# Interface replacements in a nanobody against a BAH domain-containing protein

The starting design is a 122-residue nanobody, modelled with all three CDR loops and part of its framework against a BAH domain-containing protein from Asteroideae.

Starting design: QVQLQESGGGLVQAGGSLRLSCAVSGSISGIVIMDWYRQAPGKQRELVASLLLSGFTKYADSVKGRFTITRDNAKNTVYLQMNSLKPEDTAVYYCHALNFYDIYLGLVDQYWGQGTQVTVSS

Target: MPNELHHARSIPDDVPHLVKVAKPIGDVVKISREGTHQKNHYNAFDFDGSTYELGDTVLLAPYSQGKMVKPYVAMIKDITETDNKGIVLNTQWFYRPEDATPRNGKNMEPIGARELFYSFHMDEVPAETIIHKCIVHFVSAQNHIPARKEYPGFIVRKVYDPHSKRLFKLTNNGFLHYMQQEIDLLVRKTMCSLGIIPNNKSRDDAVDQEDQSSRSRNE

Predicted starting complex, target first:
Amino acid sequence: MPNELHHARSIPDDVPHLVKVAKPIGDVVKISREGTHQKNHYNAFDFDGSTYELGDTVLLAPYSQGKMVKPYVAMIKDITETDNKGIVLNTQWFYRPEDATPRNGKNMEPIGARELFYSFHMDEVPAETIIHKCIVHFVSAQNHIPARKEYPGFIVRKVYDPHSKRLFKLTNNGFLHYMQQEIDLLVRKTMCSLGIIPNNKSRDDAVDQEDQSSRSRNE
Amino acid sequence: QVQLQESGGGLVQAGGSLRLSCAVSGSISGIVIMDWYRQAPGKQRELVASLLLSGFTKYADSVKGRFTITRDNAKNTVYLQMNSLKPEDTAVYYCHALNFYDIYLGLVDQYWGQGTQVTVSS
């Protein structure tokens, strides 16, 4: 609202909005600098009645051209606030198959309406662009796709590189080691959530074994 | 299930103002985003302004500072206040809504109004 009440009555654009604001949870866990600005990093935030954490997958308000308007899907990779100007998320994006134009797509069978492609494309968005949490299952080729009724959510079996416009399996000898380790962890988290493996000490043993096998199978 | 009806378009001189309205009816409880799009002849339909259920707003760069999207929940109406209009703003303006029918898969229905013509003369 303007400071002058008389002007507010005559201006049609003074109708107030109720705006929900993302607020960090917990202490600052890391401080970094970008130019002259200090960034505070957090592990979690509250927004619109929900708590969000690093690694959560979310639906984001789209910035579409044309008539096809669908929410974006992204994973929260970093939660920051610069100079108390609100929470900004660094997000890692998923591609819907219809939004990707892979050059090798004919060699990669689609899995239907639940499919997303993972990517290493990162972008920053205000936390307030979140519409809702969502569920994304990382299901390697060796595992069956879980039944939608018992385990709802999206299915990822492929990685899309928007620069080369190529699709890759979740195991690929061309990925940098940290990228492959991240994907392997996401697959393991899915297997745990689906009850395929336990979520305790034996997961660590299984990951070591699978890392050797999976990474050597690059065709 | 969701009906959108635009009004308020017309002819205006450059520098002038218009206020577009979009009346929303039907099964509106699942709507998470209300938008205004526009389409000039021979051009692709483009986002102008977006209003999320949380109150967050987005604007195309070409209209920032000139256009304002608002909502009146009592009237189930979304507005686009357009100030400092330019001939480049000439287009058919469409109201648009996103409604979830399967949140787990991010599946949405989208609804479009019929459009209202805005013509800005120089």
């Amino acid at each position: 609202m303007p400071n002058e009440l008389h002007h507010a009555r005559s201006i049609p654009d003074d109708v107030p909005h109720l705006v929900k604001v993302a607020k960090p949870i917990g202490d600052v866990v890391k401080i970094s600098r970008e130019g002259t600005h200090q960034k505070n990093h957090y592990n979690a935030f509250d927004f619109d009645g929900s708590t969000y954490e690093l690694g959560d997958t979310v639906l984001l308000a789209p910035y579409s051209q044309g008539k096809m308007v669908k929410p974006y899907v992204a994973m929260i990779k970093d939660i920051t606030e610069t100079d108390n100007k609100g929470i900004v998320l660094n997000t890692q994006w998923f591609y819907r198959p219809e939004d990707a134009t892979p050059r090798n797509g004919k060699n990669m069978e689609p899995i239907g309406a639940r499919e997303l492609f993972y990517s290493f494309h990162m972008d920053e968005v205000p936390a307030e662009t979140i519409i809702h949490k969502c569920i994304v299952h990382f299901v390697s080729a060796q595992n069956h796709i879980p039944a939608r009724k018992e385990y709802p959510g999206f299915i990822v079996r492929k990685v899309y590189d928007p620069h080369s416009k190529r699709l890759f399996k979740l195991t690929n000898n061309g990925f940098l080691h940290y990228m492959q380790q991240e994907i392997d962890l996401l697959v393991r988290k899915t297997m745990c959530s689906l009850g395929i493996i336990p979520n305790n000490k034996s997961r660590d043993d299984a990951v070591d074994q699978e890392d050797q096998s999976s990474r050597s199978r690059n065709e | 299930q969701v009906q959108l009806q635009e009004s308020g378009g017309g002819l205006v001189q450059a520098g002038g103002s218009l206020r577009l309205s979009c009346a929303v009816s039907g099964s509106i409880s699942g709507i998470v985003i209300m938008d205004w799009y526009r389409q000039a002849p021979g051009k692709q339909r483009e986002l102008v302004a977006s209003l999320l259920l949380s109150g967050f707003t987005k604007y195309a760069d070409s209209v920032k500072g000139r256009f304002t999207i608002t909502r009146d929940n009592a009237k189930n109406t979304v507005y686009l206040q357009m100030n400092s209009l330019k001939p480049e703003d000439t287009a058919v303006y469409y109201c648009h809504a996103l409604n979830f029918y399967d949140i787990y898969l991010g599946l949405v229905d989208q609804y479009w109004g019929q459009g209202t013509q805005v013509t800005v003369s120089s």

Numbering is sequential along each chain and follows no antibody scheme. In CDR1, V32 and I33 rest on target I131. CDR2 pairs its backbone with target K20 through S54 and lays F56 across target P126, E128 and T129. CDR3 stretches from target V69 to target R148, which forms a salt bridge with binder D102.

All structures and effects are computed rather than measured, each effect coming from a comparison of predicted interfaces. Each mutant is built on, and compared with, the best design so far, called the template.

## Y to E at position 104 and Q to E at position 110

This mutant scores above the starting design. In CDR3, Y104 lies against target I135 and P152, whereas E104 forms a salt bridge with target R148. Binder E110 still touches target V69 but lacks the glutamine's hydrogen bond to the backbone of target K67. The pose shifts, and the backbone of binder L105 gains a hydrogen bond to target R96. A second acid beside target R148 plausibly helps, although neither replacement is tested alone. Both enter the template.

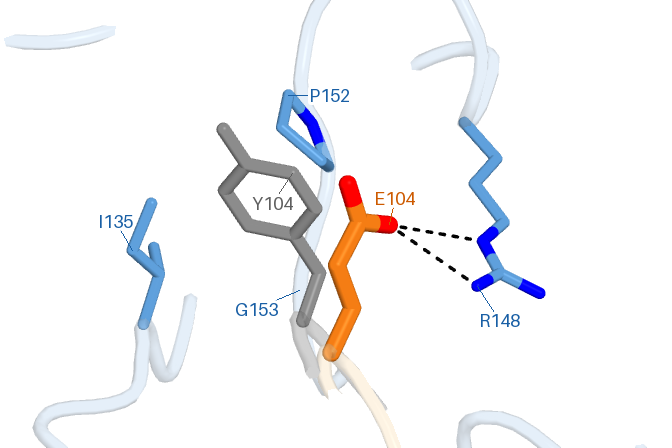
Y to E at position 104, with the old side chain gray, the new one orange and target I135, R148, P152 and G153 blue. Throughout, dashed lines are the polar contacts of just the one model drawn; the discussion ignores those that don't recur across predictions.

## S to D at position 54, G to A at position 55 and E to M at position 104

The predicted effect is strongly negative, and no reliable pose emerges. Methionine cannot reproduce the salt bridge from E104 to target R148. In CDR2, aspartate brings a charge to where S54 meets target K20 and F47, and alanine adds a methyl group near target V19. Any of these could contribute.

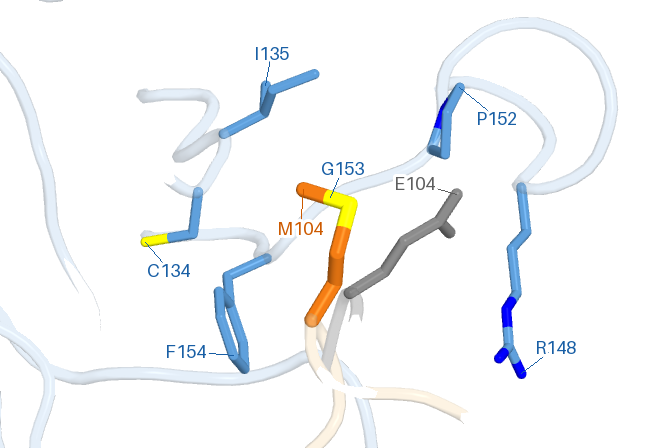
E to M at position 104, near target I135, R148 and P152.

## S to N at position 54 and I to F at position 103

The pair ranks lower than the template. N54 stays against target F47 and hydrogen-bonds to the backbone of target E128 and I130, but gives up the backbone pairing with target K20. F103 touches target H132 as isoleucine does, while a shift in pose takes binder V32 off target I131. The new bonds apparently do not repay these losses.

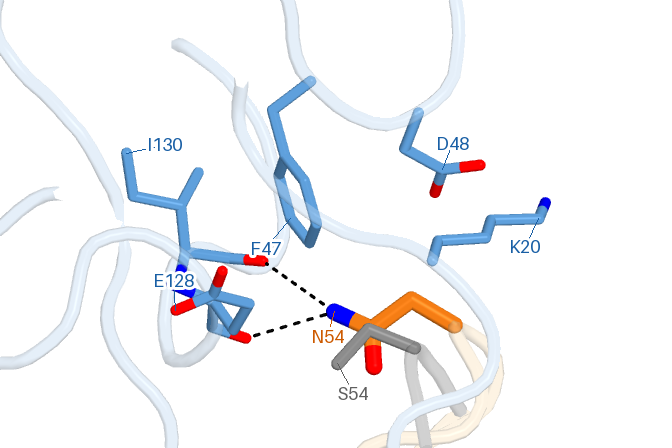
S to N at position 54, among target K20, F47, E128 and I130.

## S to D at position 54, G to K at position 55 and V to S at position 108

This combination scores below the template. The nanobody adopts a different pose, in which K55 forms a salt bridge with target D48. D54 loses the serine's hold on target K20 and F47, and S108 loses the valine's nonpolar contacts with target V69 and P71. The new charge pair seems a poor exchange for anchors in two loops.

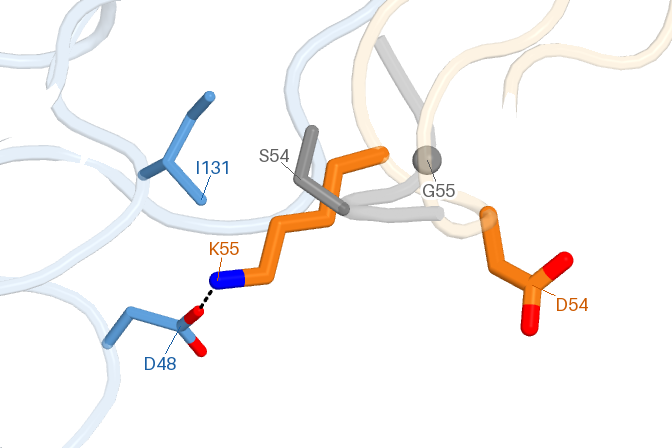
S to D at position 54 and G to K at position 55, with the old binder laid onto the new pose beside target D48 and I131.

## F to Y at position 56, K to R at position 58 and I to S at position 103

Here the predicted effect is positive. Y56 keeps an aromatic ring on target P126, E128 and T129. K58 has no stable partner in the template, whereas R58 lies against target Y63 and hydrogen-bonds to the backbone of target P62, roles that suit its flat guanidinium group. S103 trades packing on target H132 for a backbone hydrogen bond to it, and the pose shifts. The added bonds may explain the gain, and all three replacements are carried forward.

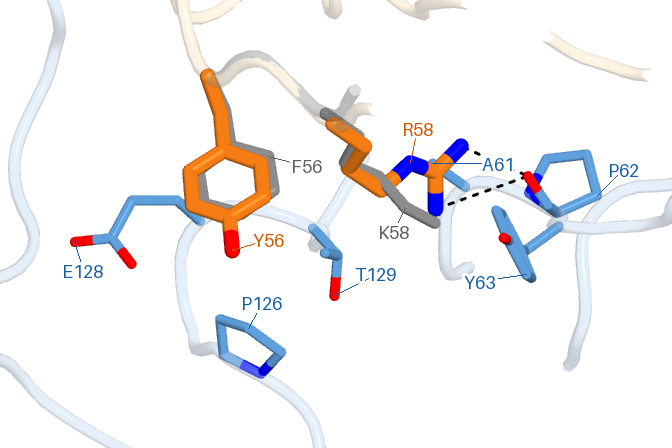
F to Y at position 56 and K to R at position 58, with target P62, Y63, P126, E128 and T129.

## R to H at position 58 and L to T at position 107

The mutant ranks far lower than the updated template. H58 still meets target Y63 but loses the bond to target P62, probably for lack of reach. T107 does not keep the leucine's contact with target K70. As the pose shifts, binder S103 and E104 also lose their hydrogen bonds to target H132 and G153.

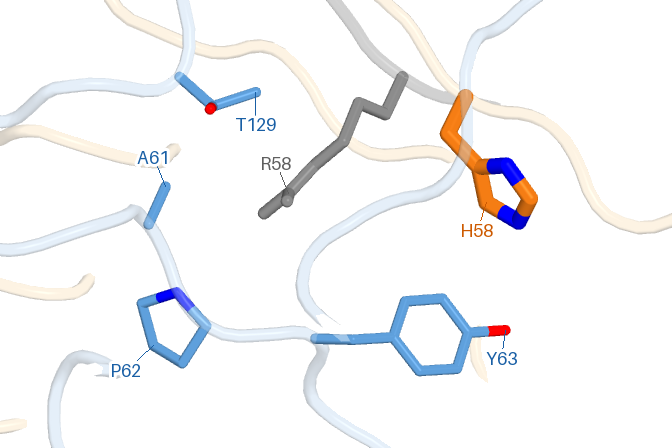
R to H at position 58, beside target A61, P62, Y63 and T129.

## Y to S at position 56 and R to T at position 58

Together these score far below the template. S56 only grazes target K20 and E128, T58 leaves target P62 and Y63, and binder L52 slips off target T129. The short side chains appear unable to cover the surface that tyrosine and arginine span.

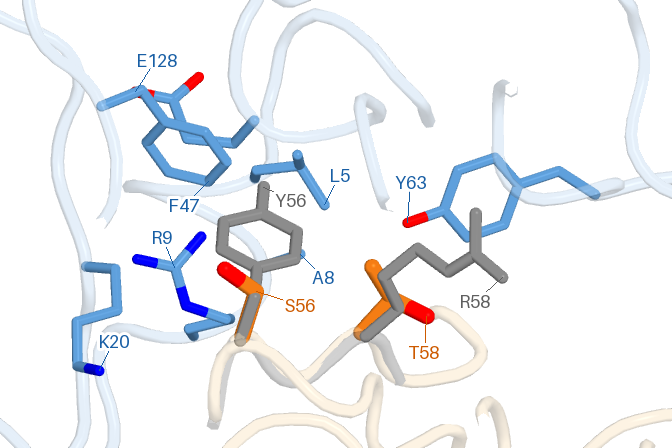
Y to S at position 56 and R to T at position 58, with the old binder laid onto the new pose near target K20, Y63 and E128.

## L to W at position 52, D to W at position 102 and L to W at position 105

A large negative effect is predicted, with no dependable pose. In the template, L52 sits on target A61 and T129, D102 pairs with target R148, and L105 fits among target A113, R114, R148, G153 and F154. The tryptophans remove an acid and may overfill both leucine sites.

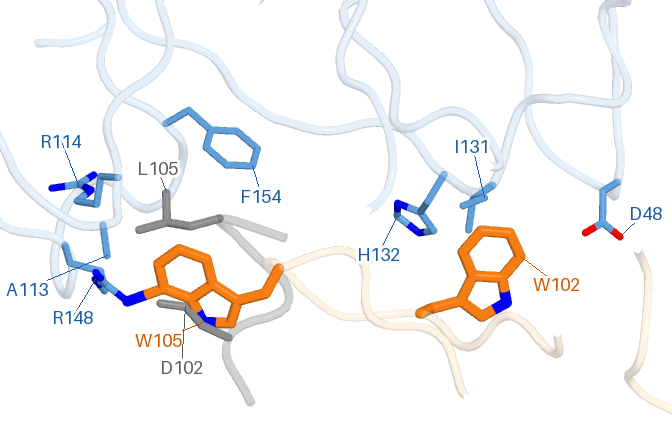
L to W at position 105 and D to W at position 102, with target R114, H132, R148 and F154.

## G to L at position 55, E to L at position 104 and E to F at position 110

This mutant scores far below the template and cannot be placed with confidence. E110 has no lasting contact to lose, but E104 pairs with target R148 and bonds to the backbone of target G153, polar roles that a leucine side chain cannot fill. L55 might also crowd target H17, L18 and V19.

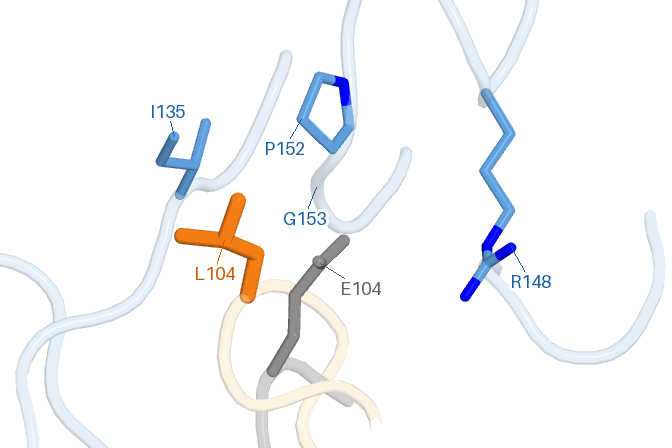
E to L at position 104, beside target R148, P152 and G153.

## D to R at position 102, L to I at position 105 and L to V at position 107

The three replacements rank far lower, and the pose is uncertain. R102 puts a positive charge where aspartate pairs with target R148, so repulsion is a likely factor. Isoleucine and valine branch closer to the backbone than leucine and may fit less well near target F154 and K70, respectively.

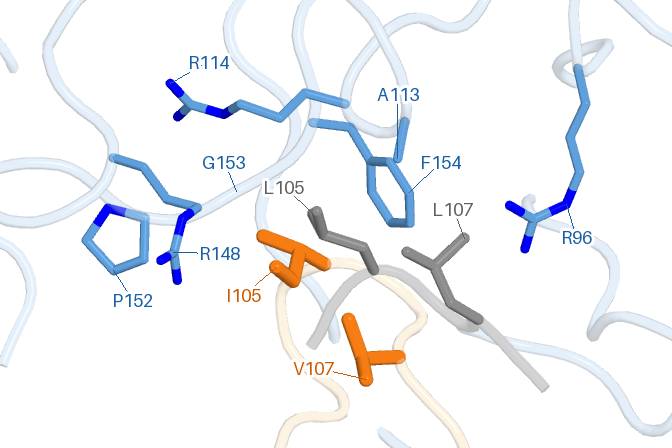
L to I at position 105 and L to V at position 107, with target R96, R114, R148 and F154.

## S to V at position 54 and L to H at position 107

The predicted effect is sharply negative. Valine lacks the hydroxyl of S54 and adds bulk beside target K20, F47 and E128, while histidine replaces the leucine resting on target K70. Without a trustworthy pose, the contacts cannot show which matters.

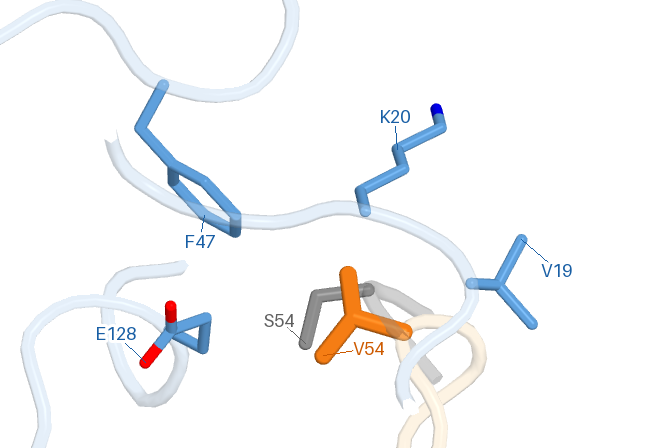
S to V at position 54, among target V19, K20, F47 and E128.

## V to Q at position 32, Y to R at position 56 and E to V at position 104

This set scores far below the template, leaving no credible pose. It makes the binder's partner for target I131 polar, removes the ring over target P126 and takes an acid away from target R148. Each change plausibly spoils a chemical match.

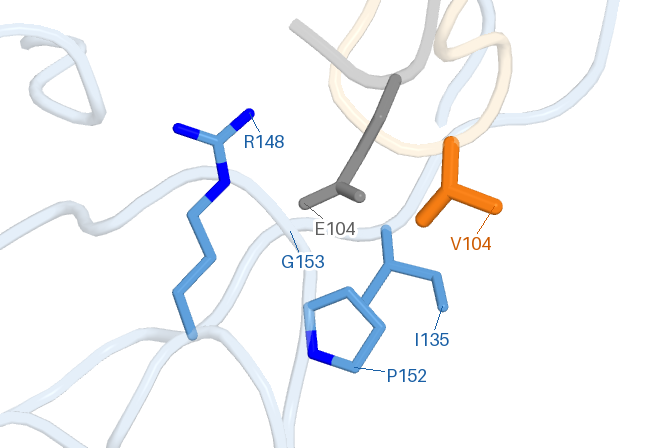
E to V at position 104, near target I135, R148, P152 and G153.

## I to V at position 33, H to R at position 96 and G to W at position 106

The mutant ranks much lower. W106 reaches target L59, H132, C134 and F154, and binder R96 gains a bond to the backbone of target M68. However, the glycine's backbone bond to target R96 disappears, as do the bonds from binder S103 and E104 to target H132 and G153. The shorter V33 also withdraws from target A61 and P62. The added bulk may disturb the seating of CDR3.

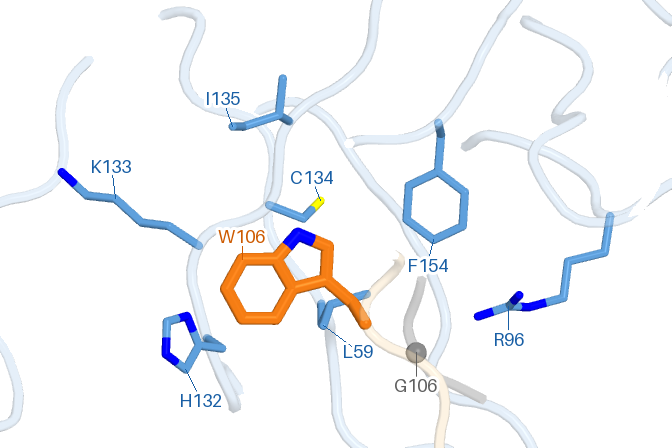
G to W at position 106, with target L59, R96, H132, C134 and F154.

## L to V at position 52, G to Y at position 55 and D to R at position 102

The result is a strongly negative predicted effect and an unresolved pose. Charge reversal beside target R148 is again a suspect. In CDR2, valine may fall short of target A61 and T129, and tyrosine may lack room near target V19.

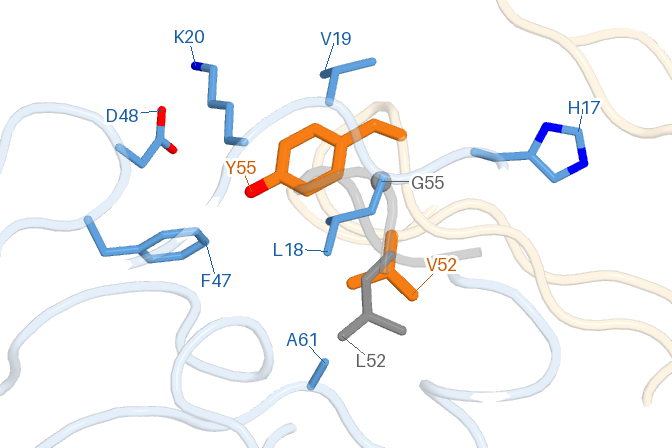
G to Y at position 55 and L to V at position 52, near target H17, L18, V19 and A61.

## H to D at position 96, E to M at position 104 and L to W at position 105

These replacements score far below the template, without a reliable placement. Binder H96 has no stable target contact, so the likelier causes are the missing acid beside target R148 and the larger side chain near target R114 and F154.

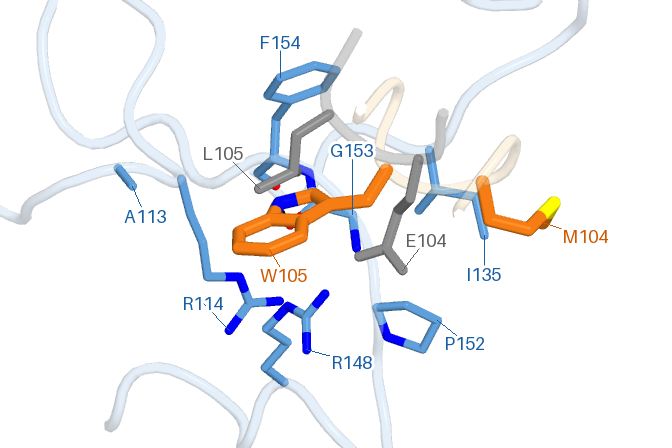
L to W at position 105 and E to M at position 104, with target R114, R148, G153 and F154.

## L to F at position 98 and L to G at position 105

The pair ranks far lower. F98 touches target V69 instead of P62. G105 merely brushes target G153 and F154, losing the leucine's packing and its backbone bond to target R96. Together with the tryptophan and isoleucine mutants, this suggests a site suited to leucine's size and shape, although position 105 never changes alone.

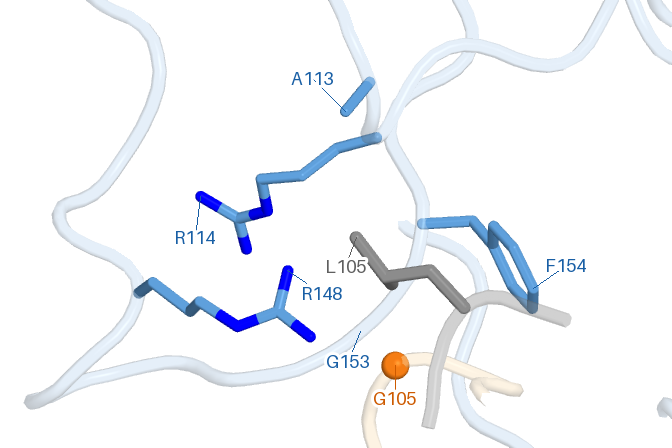
L to G at position 105, among target A113, R114, R148, G153 and F154.

## V to I at position 32, F to L at position 100 and L to E at position 107

This mutant scores above the template. E107 turns a packing contact with target K70 into a salt bridge. I32 stays on target I131, while L100 touches it only lightly compared with phenylalanine. Elsewhere, framework D72 meets target P16, binder S103 exchanges its bond to target H132 for packing, and binder L105 leaves target A113 and G153. The new charge pair is a plausible but unisolated source of the gain, and all three replacements are kept.

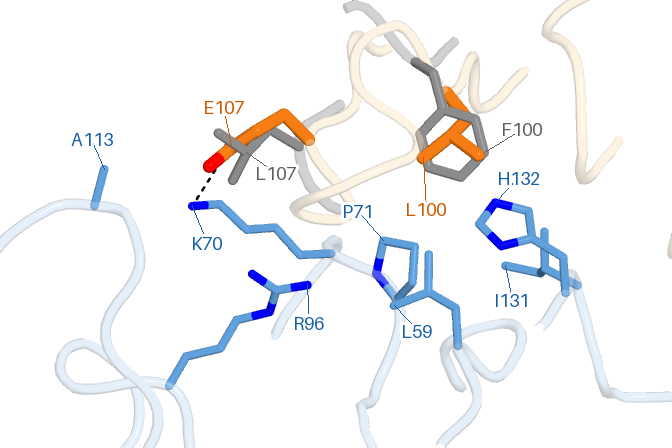
F to L at position 100 and L to E at position 107, with target K70, P71, I131 and H132.

## The final design and what the target favors

That last mutant is the best overall, ranking far higher than the starting design with a confidently predicted interface. It carries I32, Y56, R58, L100, S103, E104, E107 and E110 as replacements.

Final design: QVQLQESGGGLVQAGGSLRLSCAVSGSISGIIIMDWYRQAPGKQRELVASLLLSGYTRYADSVKGRFTITRDNAKNTVYLQMNSLKPEDTAVYYCHALNLYDSELGEVDEYWGQGTQVTVSS

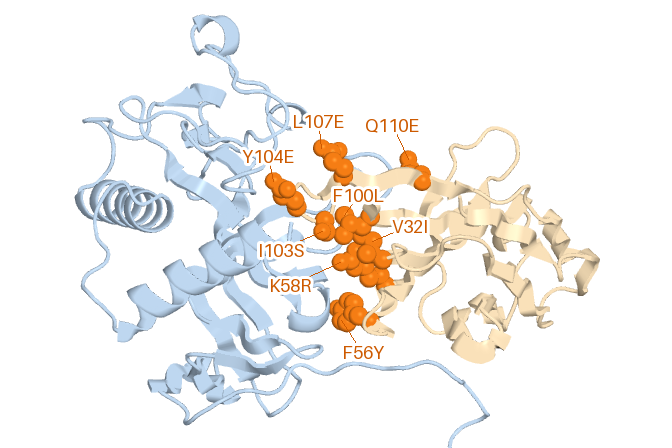
The final complex, with the target pale blue, the binder pale orange and side chains that differ from the start as orange spheres.

Because the replacements come in groups, preferences at single positions are inferences. The predictions favor an acidic CDR3 facing the target's basic residues, with D102 and E104 at target R148 and E107 at target K70. Between these acids, they favor leucine at position 105 against target R114 and F154 and glycine at position 106, both bonding through their backbones to target R96.

In CDR2, the predictions favor a small serine at position 54 beside target K20, an aromatic ring at position 56 over target P126, and arginine at position 58 reaching target P62 and Y63. Aliphatic side chains at binder positions 32, 33 and 52 cover target I131, A61 and T129.

The predictions disfavor mutants that remove the acids facing target R148, shorten positions 56 and 58, reshape L105, or enlarge S54, G55 or G106. New contacts tend not to pay when they displace these anchors.